Mutating an antibody Fv against a Burkholderiaceae antibiotic biosynthesis monooxygenase

The target was an antibiotic biosynthesis monooxygenase from Burkholderiaceae: MHAVIVTFEVLPEKVDLFRDAILANAAISLETEPGCVTFDVLKSPTAPQFMLYEIYRNADAFQLHLGMSHFHDFDRISTDWVVSKKVEEFGRINNVT

The starting antibody Fv had these chains: VH: QVQLQQSGAELVKPGASVKLSCKASGYTFPIFFMHWVKQRPGQGLEWIGEILTYDGDTNYNQIFEGKATLTVDKSSTTAYLQLSSLTSEDSAVYYCAREELLSIEDIYWGQGTSVTVSS VL: DIVMTQSPSSLTVTAGEKVTMTCKSSQSLSSSNGNYNYLTWYQQIPGQPPKLLIYWASNRASGVPDRFTGSGSGTDFTLTISSVQAEDLAVYYCQNIKPSSYTFGVGTKLELK

The two are predicted to dock like this:
């Protein structure tokens, strides 16, 4: 399994809008991408920060995700809402069969 | 299916203002952009601006700042384009276009509203 | 604002010919990671609203025939029709869709002899 951790800092006034947009993106990813196994959206209780916990079948499935129109569109429209974005990729060491 | 119904043709005098409407109906995501596009007879498409229906946030093409004002009534799912200080240069067909959030390929166009400015 | 320059302004061709038209932007339309381009192509038949043909510079919209191909990146983009049909008589517009800037080119008119 291929894990992806994404951390966002968003403009405080855009938090509610970002939340609804990223939840829609997560739902579309899970519904339309067979290789997207997990897409959890986490929000800091105190800061304008979000964390995505994404699991893909393999690294190729993540590359397919990066080519999807819903990902391109989310990335495009959120550009003005986001202060910073950090993406980290991991191999899942405790592989589940 | 999303459908856009634009208000009827307008015949107006120079110096007046006009407010055009674009009503959305059908199954939709709650967040979308409504764009407005001008087309003069025999001329190309000009992007006027966009409004995000969620919070009413707007972006304008610089050449329409001071001319165009975009608003939305979320309760009626209706977007509005107001044009001020009309001149003959404002005689055109005005389209609304709905861009679905996260689905740029699902763009829906209204039928257009003709505005004629004549003395 | 981003200026979109289309050429040629018009084309007159014989049915079945291959046509190519270009669109240039005053700024790069590449995403920050280079994976996609902020460009759409529209077809407009006289008396009708515009119809989406291509999004992300190269993706055909639903129902668009495979004779339409979008290509290019950065500032230089091309729309190709591999074999022009009578129903392809229209004006073709490129549009920048970079955030907060959705400017159109002036269009390329396609006519048949």
């Amino acid at each position: 399994m291929h894990a992806v951790i994404v951390t966002f800092e968003v403009l405080p006034e855009k938090v509610d809008l970002f939340r609804d947009a990223i939840l829609a993106n997560a739902a579309i990813s899970l519904e339309t991408e067979p290789g997207c196994v997990t897409f959890d959206v986490l929000k800091s209780p105190t800061a304008p920060q979000f964390m995505l916990y994404e699991i893909y079948r393999n690294a190729d499935a993540f590359q397919l995700h990066l080519g999807m129109s819903h990902f391109h569109d989310f990335d495009r429209i959120s550009t003005d809402w986001v202060v910073s974005k950090k993406v980290e990729e991991f191999g899942r060491i405790n592989n589940v069969t | 299916q999303v459908q856009l119904q634009q208000s009827g043709a307008e015949l107006v005098k120079p110096g007046a203002s006009v407010k055009l409407s674009c009503k959305a109906s059908g199954y939709t995501f709650p967040i979308f952009f409504m764009h407005w596009v001008k087309q003069r007879p025999g001329q190309g498409l000009e992007w006027i601006g966009e409004i995000l229906t969620y919070d009413g946030d707007t972006n304008y093409n610089q050449i329409f700042e001071g001319k165009a004002t975009l608003t939305v009534d979320k309760s009626s799912t209706t977007a509005y384009l107001q044009l001020s200080s009309l001149t003959s240069e404002d005689s055109a067909v005005y389209y609304c276009a709905r861009e679905e959030l996260l689905s740029i390929e699902d763009i829906y166009w209204g039928q257009g509203t003709s505005v004629t400015v004549s003395s | 604002d981003i200026v979109m320059t289309q050429s040629p302004s018009s084309l007159t061709v014989t049915a079945g010919e291959k046509v190519t038209m270009t669109c240039k932007s005053s700024q790069s339309l590449s995403s920050s990671n280079g994976n996609y381009n902020y460009l759409t192509w529209y077809q407009q038949i006289p008396g009708q609203p515009p119809k989406l043909l291509i999004y992300w510079a190269s993706n055909r919209a639903s129902g668009v025939p495979d004779r339409f191909t979008g290509s290019g990146s950065g500032t230089d983009f091309t729309l190709t029709i591999s074999s022009v049909q009578a129903e392809d008589l229209a004006v073709y517009y490129c549009q920048n869709i970079k955030p907060s800037s959705y400017t159109f080119g002036v269009g390329t008119k396609l006519e048949l002899k």

The site was helical, with one stretch running from K14 to A24 and another from L66 to W81. It mixed hydrophobic residues such as L17, I77 and W81 with charged ones such as K14, D73, D75 and R76. VH contacted both stretches, while VL lay against the second.

Antibody residues are marked VH or VL, target residues have no prefix, and numbering is sequential along each chain. Each mutant was made from and compared with the parent, the best design at that point. All structures and outcomes were computed, not measured in experiments.

Mutant 1. VH L52R with VL Y36K came out far behind in the prediction. In the parent, VH L52 rested on L17, while VL Y36 lay against H72 and D75 and hydrogen-bonded to both. The mutant could not be placed reliably, so its contacts were unknown, but flexible cations may have been poor replacements at either spot. The parent was kept.

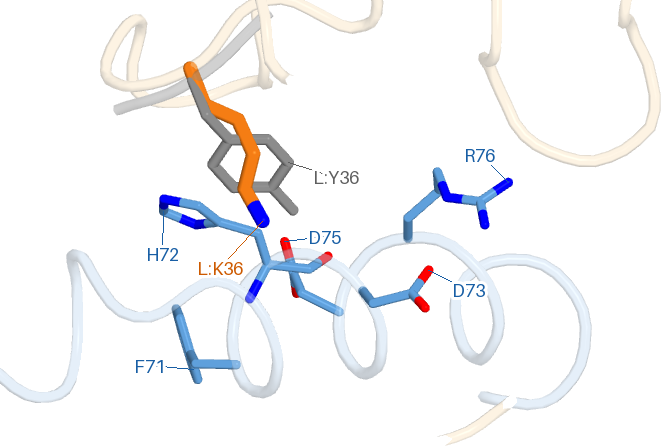
VL Y36K overlaid on the parent's pose near H72, D75 and R76, with the old side chain gray, the new one orange and target residues blue. These views use one predicted model apiece and draw its polar contacts as dashes; the text goes by what most predictions agree on, which may be fewer bonds.

Mutant 2. Combining VH S103P with VL Y36K was computed to be highly unfavorable. Again no trustworthy complex emerged. VH S103 had bonded to D73 through its backbone, which proline would constrain and strip of its amide hydrogen. VL Y36K was also suspect, being shared with mutant 1, though it was not tested alone.

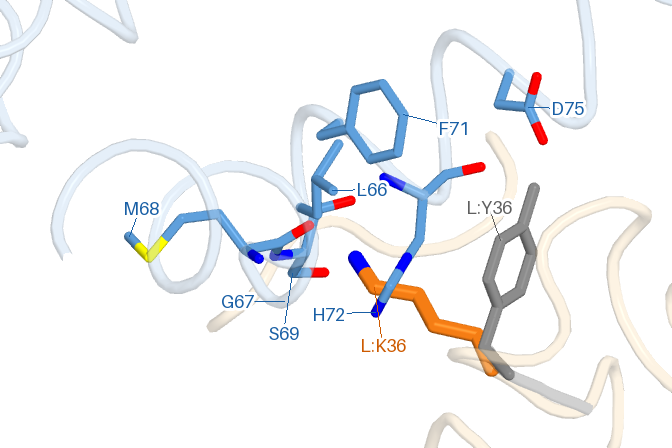
VL Y36K overlaid on the parent's pose near S69, F71, H72 and D75.

Mutant 3. With VL Y38E and VL W56Y, the modelled interaction got much stronger. VL Y56 kept the tryptophan's contacts with H72, D73 and R76, but traded a hydrogen bond to S69 for bonds to the D73 side chain and the backbone of H72 and D73. Its hydroxyl probably suited this polar patch. VL E38 stayed against R76, adding a complementary charge without a salt bridge. Both mutations were carried forward.

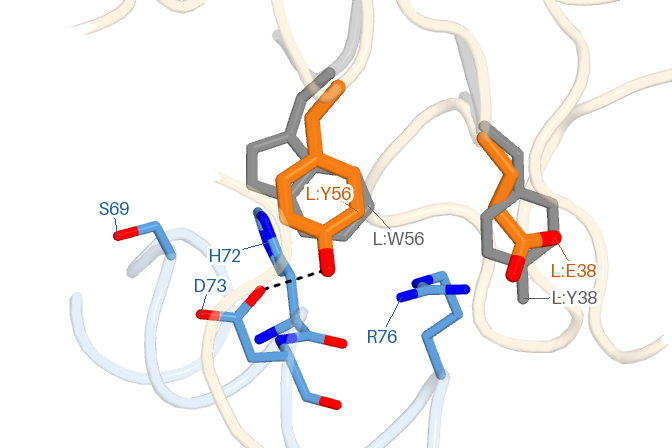
VL W56Y and VL Y38E with S69, H72, D73 and R76.

Mutant 4. VH L102A plus VL I97K weakened the modelled interaction. The alanine still reached A21, though with less hydrophobic surface to offer. VL K97 kept the backbone bond to R76 but replaced nonpolar contact with a nearby positive charge, which plausibly repelled the arginine. VL S100 also lost its bond to D80.

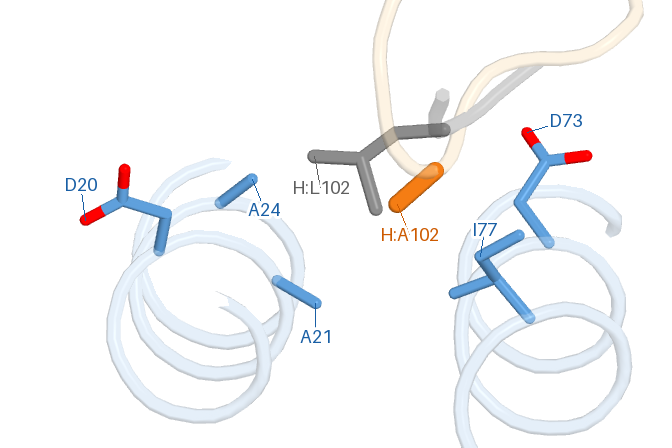
VH L102A with A21, A24, D73 and I77.

Mutant 5. VH E99Q and VL Y55R were computed to be unfavorable together. Glutamine resembles glutamate in shape but lacks its charge, and the salt bridge to R76 disappeared. That loss seemed the likelier cause, since framework position VL 55 only grazed S69 with either side chain.

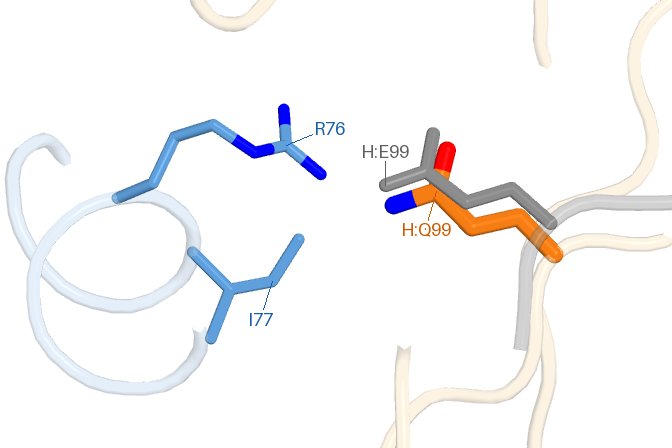
VH E99Q with R76 and I77.

Mutant 6. The mutant carrying VL Y56N and VL I97Y fell far behind in the prediction. VL Y97 preserved the contacts with R76, whereas VL N56 had no lasting hold on H72, D73 or R76. Asparagine was probably too short to replace the ring and its hydroxyl. VL Y36 also let go of D75.

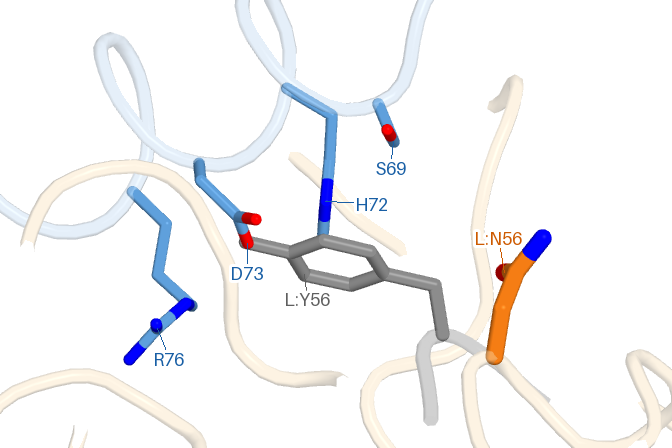
VL Y56N with S69, H72, D73 and R76.

Mutant 7. After VH Y54K and VL P99E, the modelled interaction got weaker. VH K54 stayed on L17 and exchanged a hydrogen bond to D16 for a salt bridge with D20, but came close to the positive R19. VL E99 lost the proline's contacts with R76 and T79. The new ion pair apparently did not repay these costs.

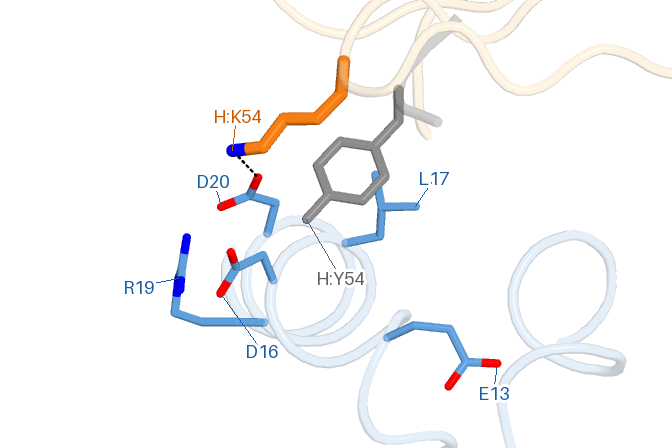
VH Y54K with D16, L17, R19 and D20.

Mutant 8. VH L52F, paired with the reversion VL Y56W, came out behind in the prediction. The phenylalanine settled against L17 and W81, where leucine had only brushed K14 and L17, but VH D57 lost its salt bridge to K14. VL W56 bonded to S69 in place of H72 and D73, and VH E99 again sat near the like-charged D73. These polar changes may have outweighed the added hydrophobic contact.

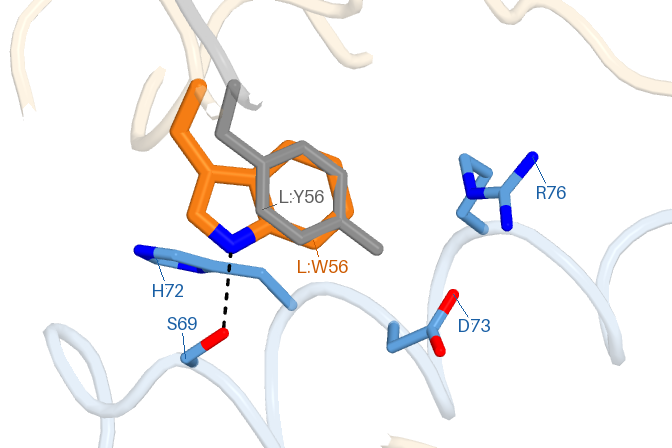
VL Y56W with S69, H72, D73 and R76.

Mutant 9. VH I107T with VL G34K was computed to be favorable. Neither position contacted the target consistently, before or after. VL Y56 gained a hydrogen bond to R76, suggesting an indirect effect on the loops, but the contacts did not otherwise explain the gain. This mutant became the parent.

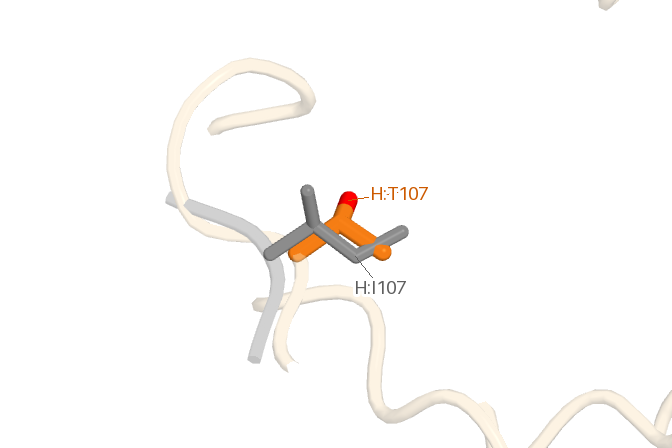
VH I107T, with no target residue close enough to be drawn.

Mutant 10. Introducing VH F33L and VL S100P made the modelled interaction weaker. VH F33 had rested against I77, which the smaller leucine scarcely reached. Proline, lacking serine's hydrogen-bond donors, gave up the bond to D80. Either loss could have contributed.

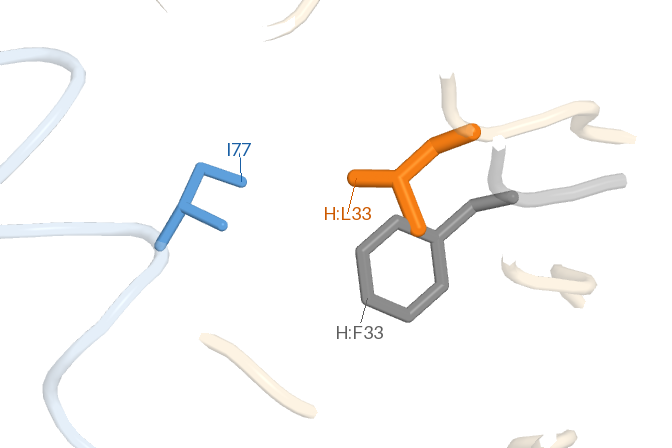
VH F33L with I77.

Mutant 11. The prediction put VH E99Y with VL N35W behind the parent. The tryptophan turned a glancing contact with L66 into a firmer one. However, VH Y99 lost the salt bridge to R76, and VL Y56 lost its hydrogen bond to that residue. As in mutant 5, removing the acid beside R76 appeared costly.

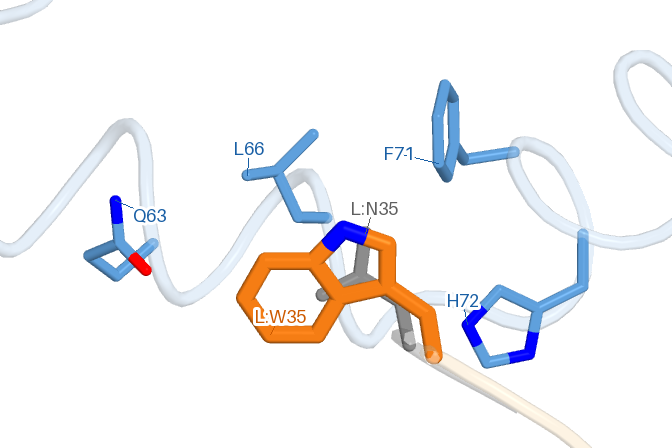
VL N35W with Q63, L66, F71 and H72.

Mutant 12. VL Y55R and VL S100T were computed to be strongly unfavorable. Where tyrosine had skimmed S69, VL R55 formed a salt bridge with D73, but VL T100 did not keep serine's bond to D80. Contacts also vanished between VH D55 and K14, VH L101 and W81, and VL Y56 and R76, suggesting a wider disturbance of the fit.

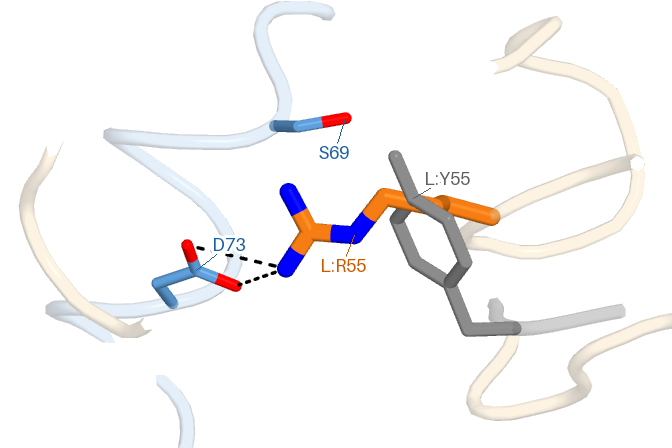
VL Y55R with S69 and D73.

Mutant 13. VH T53S together with VH L101Y came out ahead in the prediction. VH Y101 kept leucine's contact with W81 and added a hydrogen bond to the L17 backbone, while VH L102 gained I77. Tyrosine's ability to span both stretches was a plausible reason, although VH S53, which made no lasting target contact, may have helped indirectly. Both were carried forward, despite loss of the bond from VL S100 to D80.

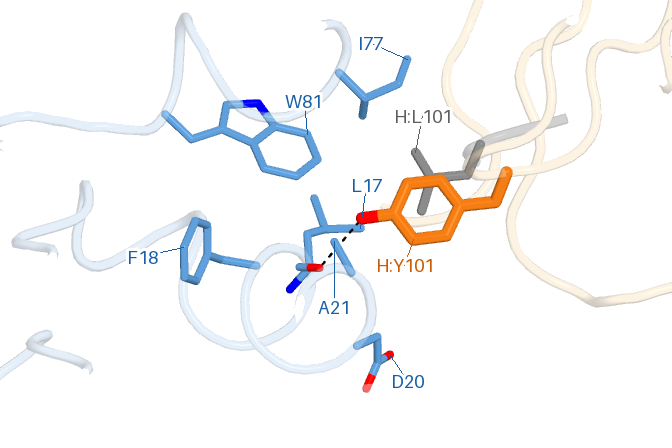
VH L101Y with L17, A21, I77 and W81.

Mutant 14. With VH L102F and VH I104N, the modelled interaction became much weaker. VH F102 spread over a broader patch, including A24, I28 and F74, and made a backbone bond to D73. Yet VH N104 lost isoleucine's hold on D73 and R76, VH Y101 shifted away from L17 and W81, and VH F33 left I77. The loop seemed to have rearranged at the expense of its earlier fit.

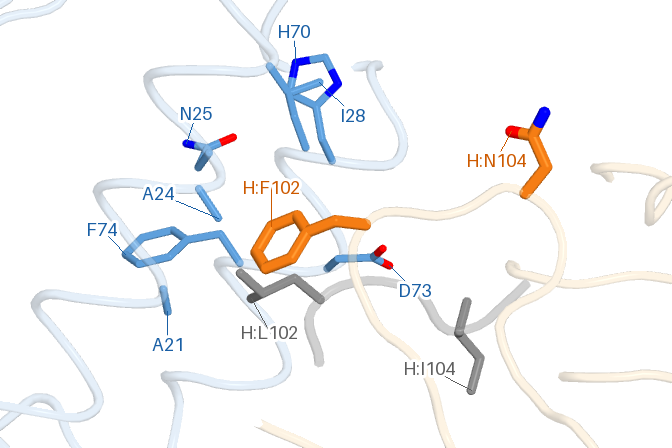
VH L102F and VH I104N near A21, A24, I28, D73 and F74, with the parent overlaid on the mutant's pose.

Mutant 15. VH Y101E plus VL Y36L landed far behind in the prediction. No dependable pose was found. Glutamate would put a charge where a ring had met the hydrophobic W81, and leucine could not reproduce the side-chain hydrogen bonding of VL Y36 around D75. Either change might have been responsible.

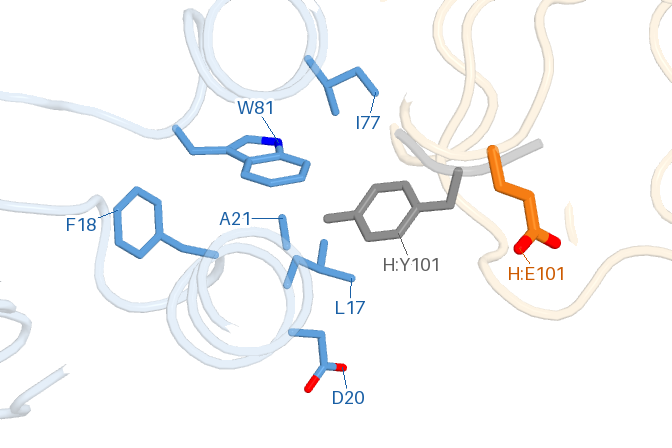
VH Y101E with L17, D20, I77 and W81.

Mutant 16. The pairing of VH F33I and VH E99Y was computed to be very unfavorable. Isoleucine maintained contact with I77, and VL S100 regained D80, but the salt bridge from VH 99 to R76 was gone again. This fitted a need for an acid there, though the contacts did not explain why the setback was so large.

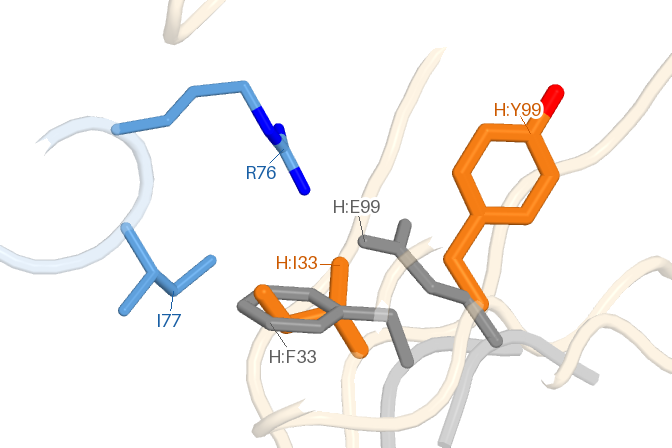
VH F33I and VH E99Y with R76 and I77.

Mutant 17. VL Y36L and VL Y56H left the modelled interaction far weaker. The parent's tyrosines had together covered H72, D73, D75 and R76 with ring contacts and hydrogen bonds. The mutant's placement was too uncertain to interpret, but its shorter side chains, both lacking a hydroxyl, probably could not sustain that network.

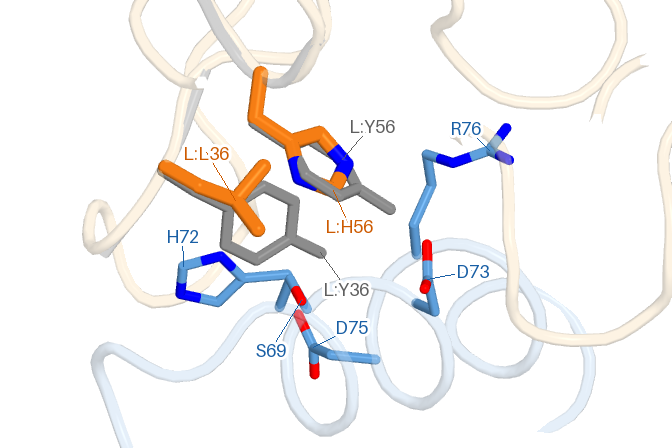
VL Y56H and VL Y36L overlaid on the parent's pose near H72, D73, D75 and R76.

Mutant 18. VH D55Q with VL Y56W trailed the parent in the prediction. VH Q55 touched L17 instead of forming a salt bridge with K14. VL W56 kept the ring contacts but hydrogen-bonded to S69 rather than D73 and R76. As in mutants 3 and 8, the design with tyrosine here was favored, although another mutation accompanied it each time.

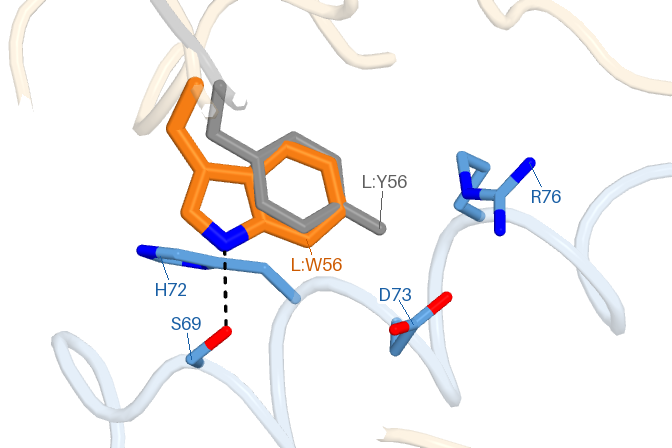
VL Y56W with S69, H72, D73 and R76.

The best design was mutant 13, which came out far ahead of the start in the prediction. It carried VH T53S, VH L101Y, VH I107T, VL G34K, VL Y38E and VL W56Y, and its interface was modelled with confidence.

Its chains were: VH: QVQLQQSGAELVKPGASVKLSCKASGYTFPIFFMHWVKQRPGQGLEWIGEILSYDGDTNYNQIFEGKATLTVDKSSTTAYLQLSSLTSEDSAVYYCAREEYLSIEDTYWGQGTSVTVSS VL: DIVMTQSPSSLTVTAGEKVTMTCKSSQSLSSSNKNYNELTWYQQIPGQPPKLLIYYASNRASGVPDRFTGSGSGTDFTLTISSVQAEDLAVYYCQNIKPSSYTFGVGTKLELK

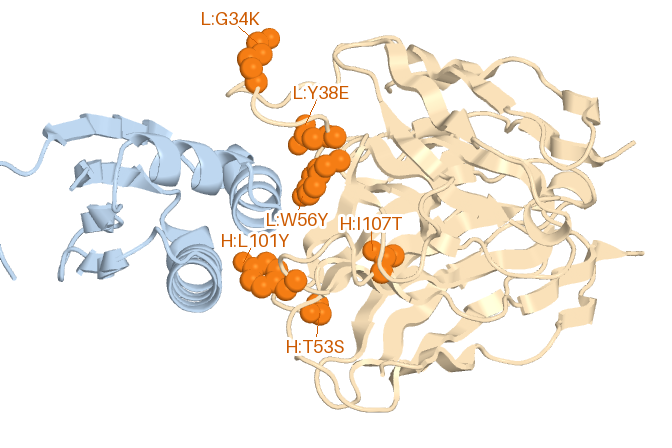
The whole final complex, with the target pale blue, the antibody pale orange and side chains that differ from the start as orange spheres.

Because mutations came in pairs, the preferences of single positions remained inferences. The predictions favored a binder that surrounded H72, D73, D75 and R76 with tyrosines at VL 36 and VL 56, each supplying both a ring and hydrogen bonds. Around R76, they favored a salt-bridging glutamate at VH 99 and nonpolar side chains at VL 97 and VH 104, with glutamate at VL 38 also fitting well. Elsewhere they favored acids at VH 55 and VH 57 facing K14, phenylalanine at VH 33 against I77, leucine at VH 102 against A21 and I77, and tyrosines at VH 54 and VH 101 reaching L17, the latter also meeting W81.

The predictions disfavored replacing those tyrosines, removing the acids paired with R76 and K14, and placing a positive charge at VL 97 or VL 55. Extra bulk or a new salt bridge generally brought no predicted benefit when it displaced these established contacts.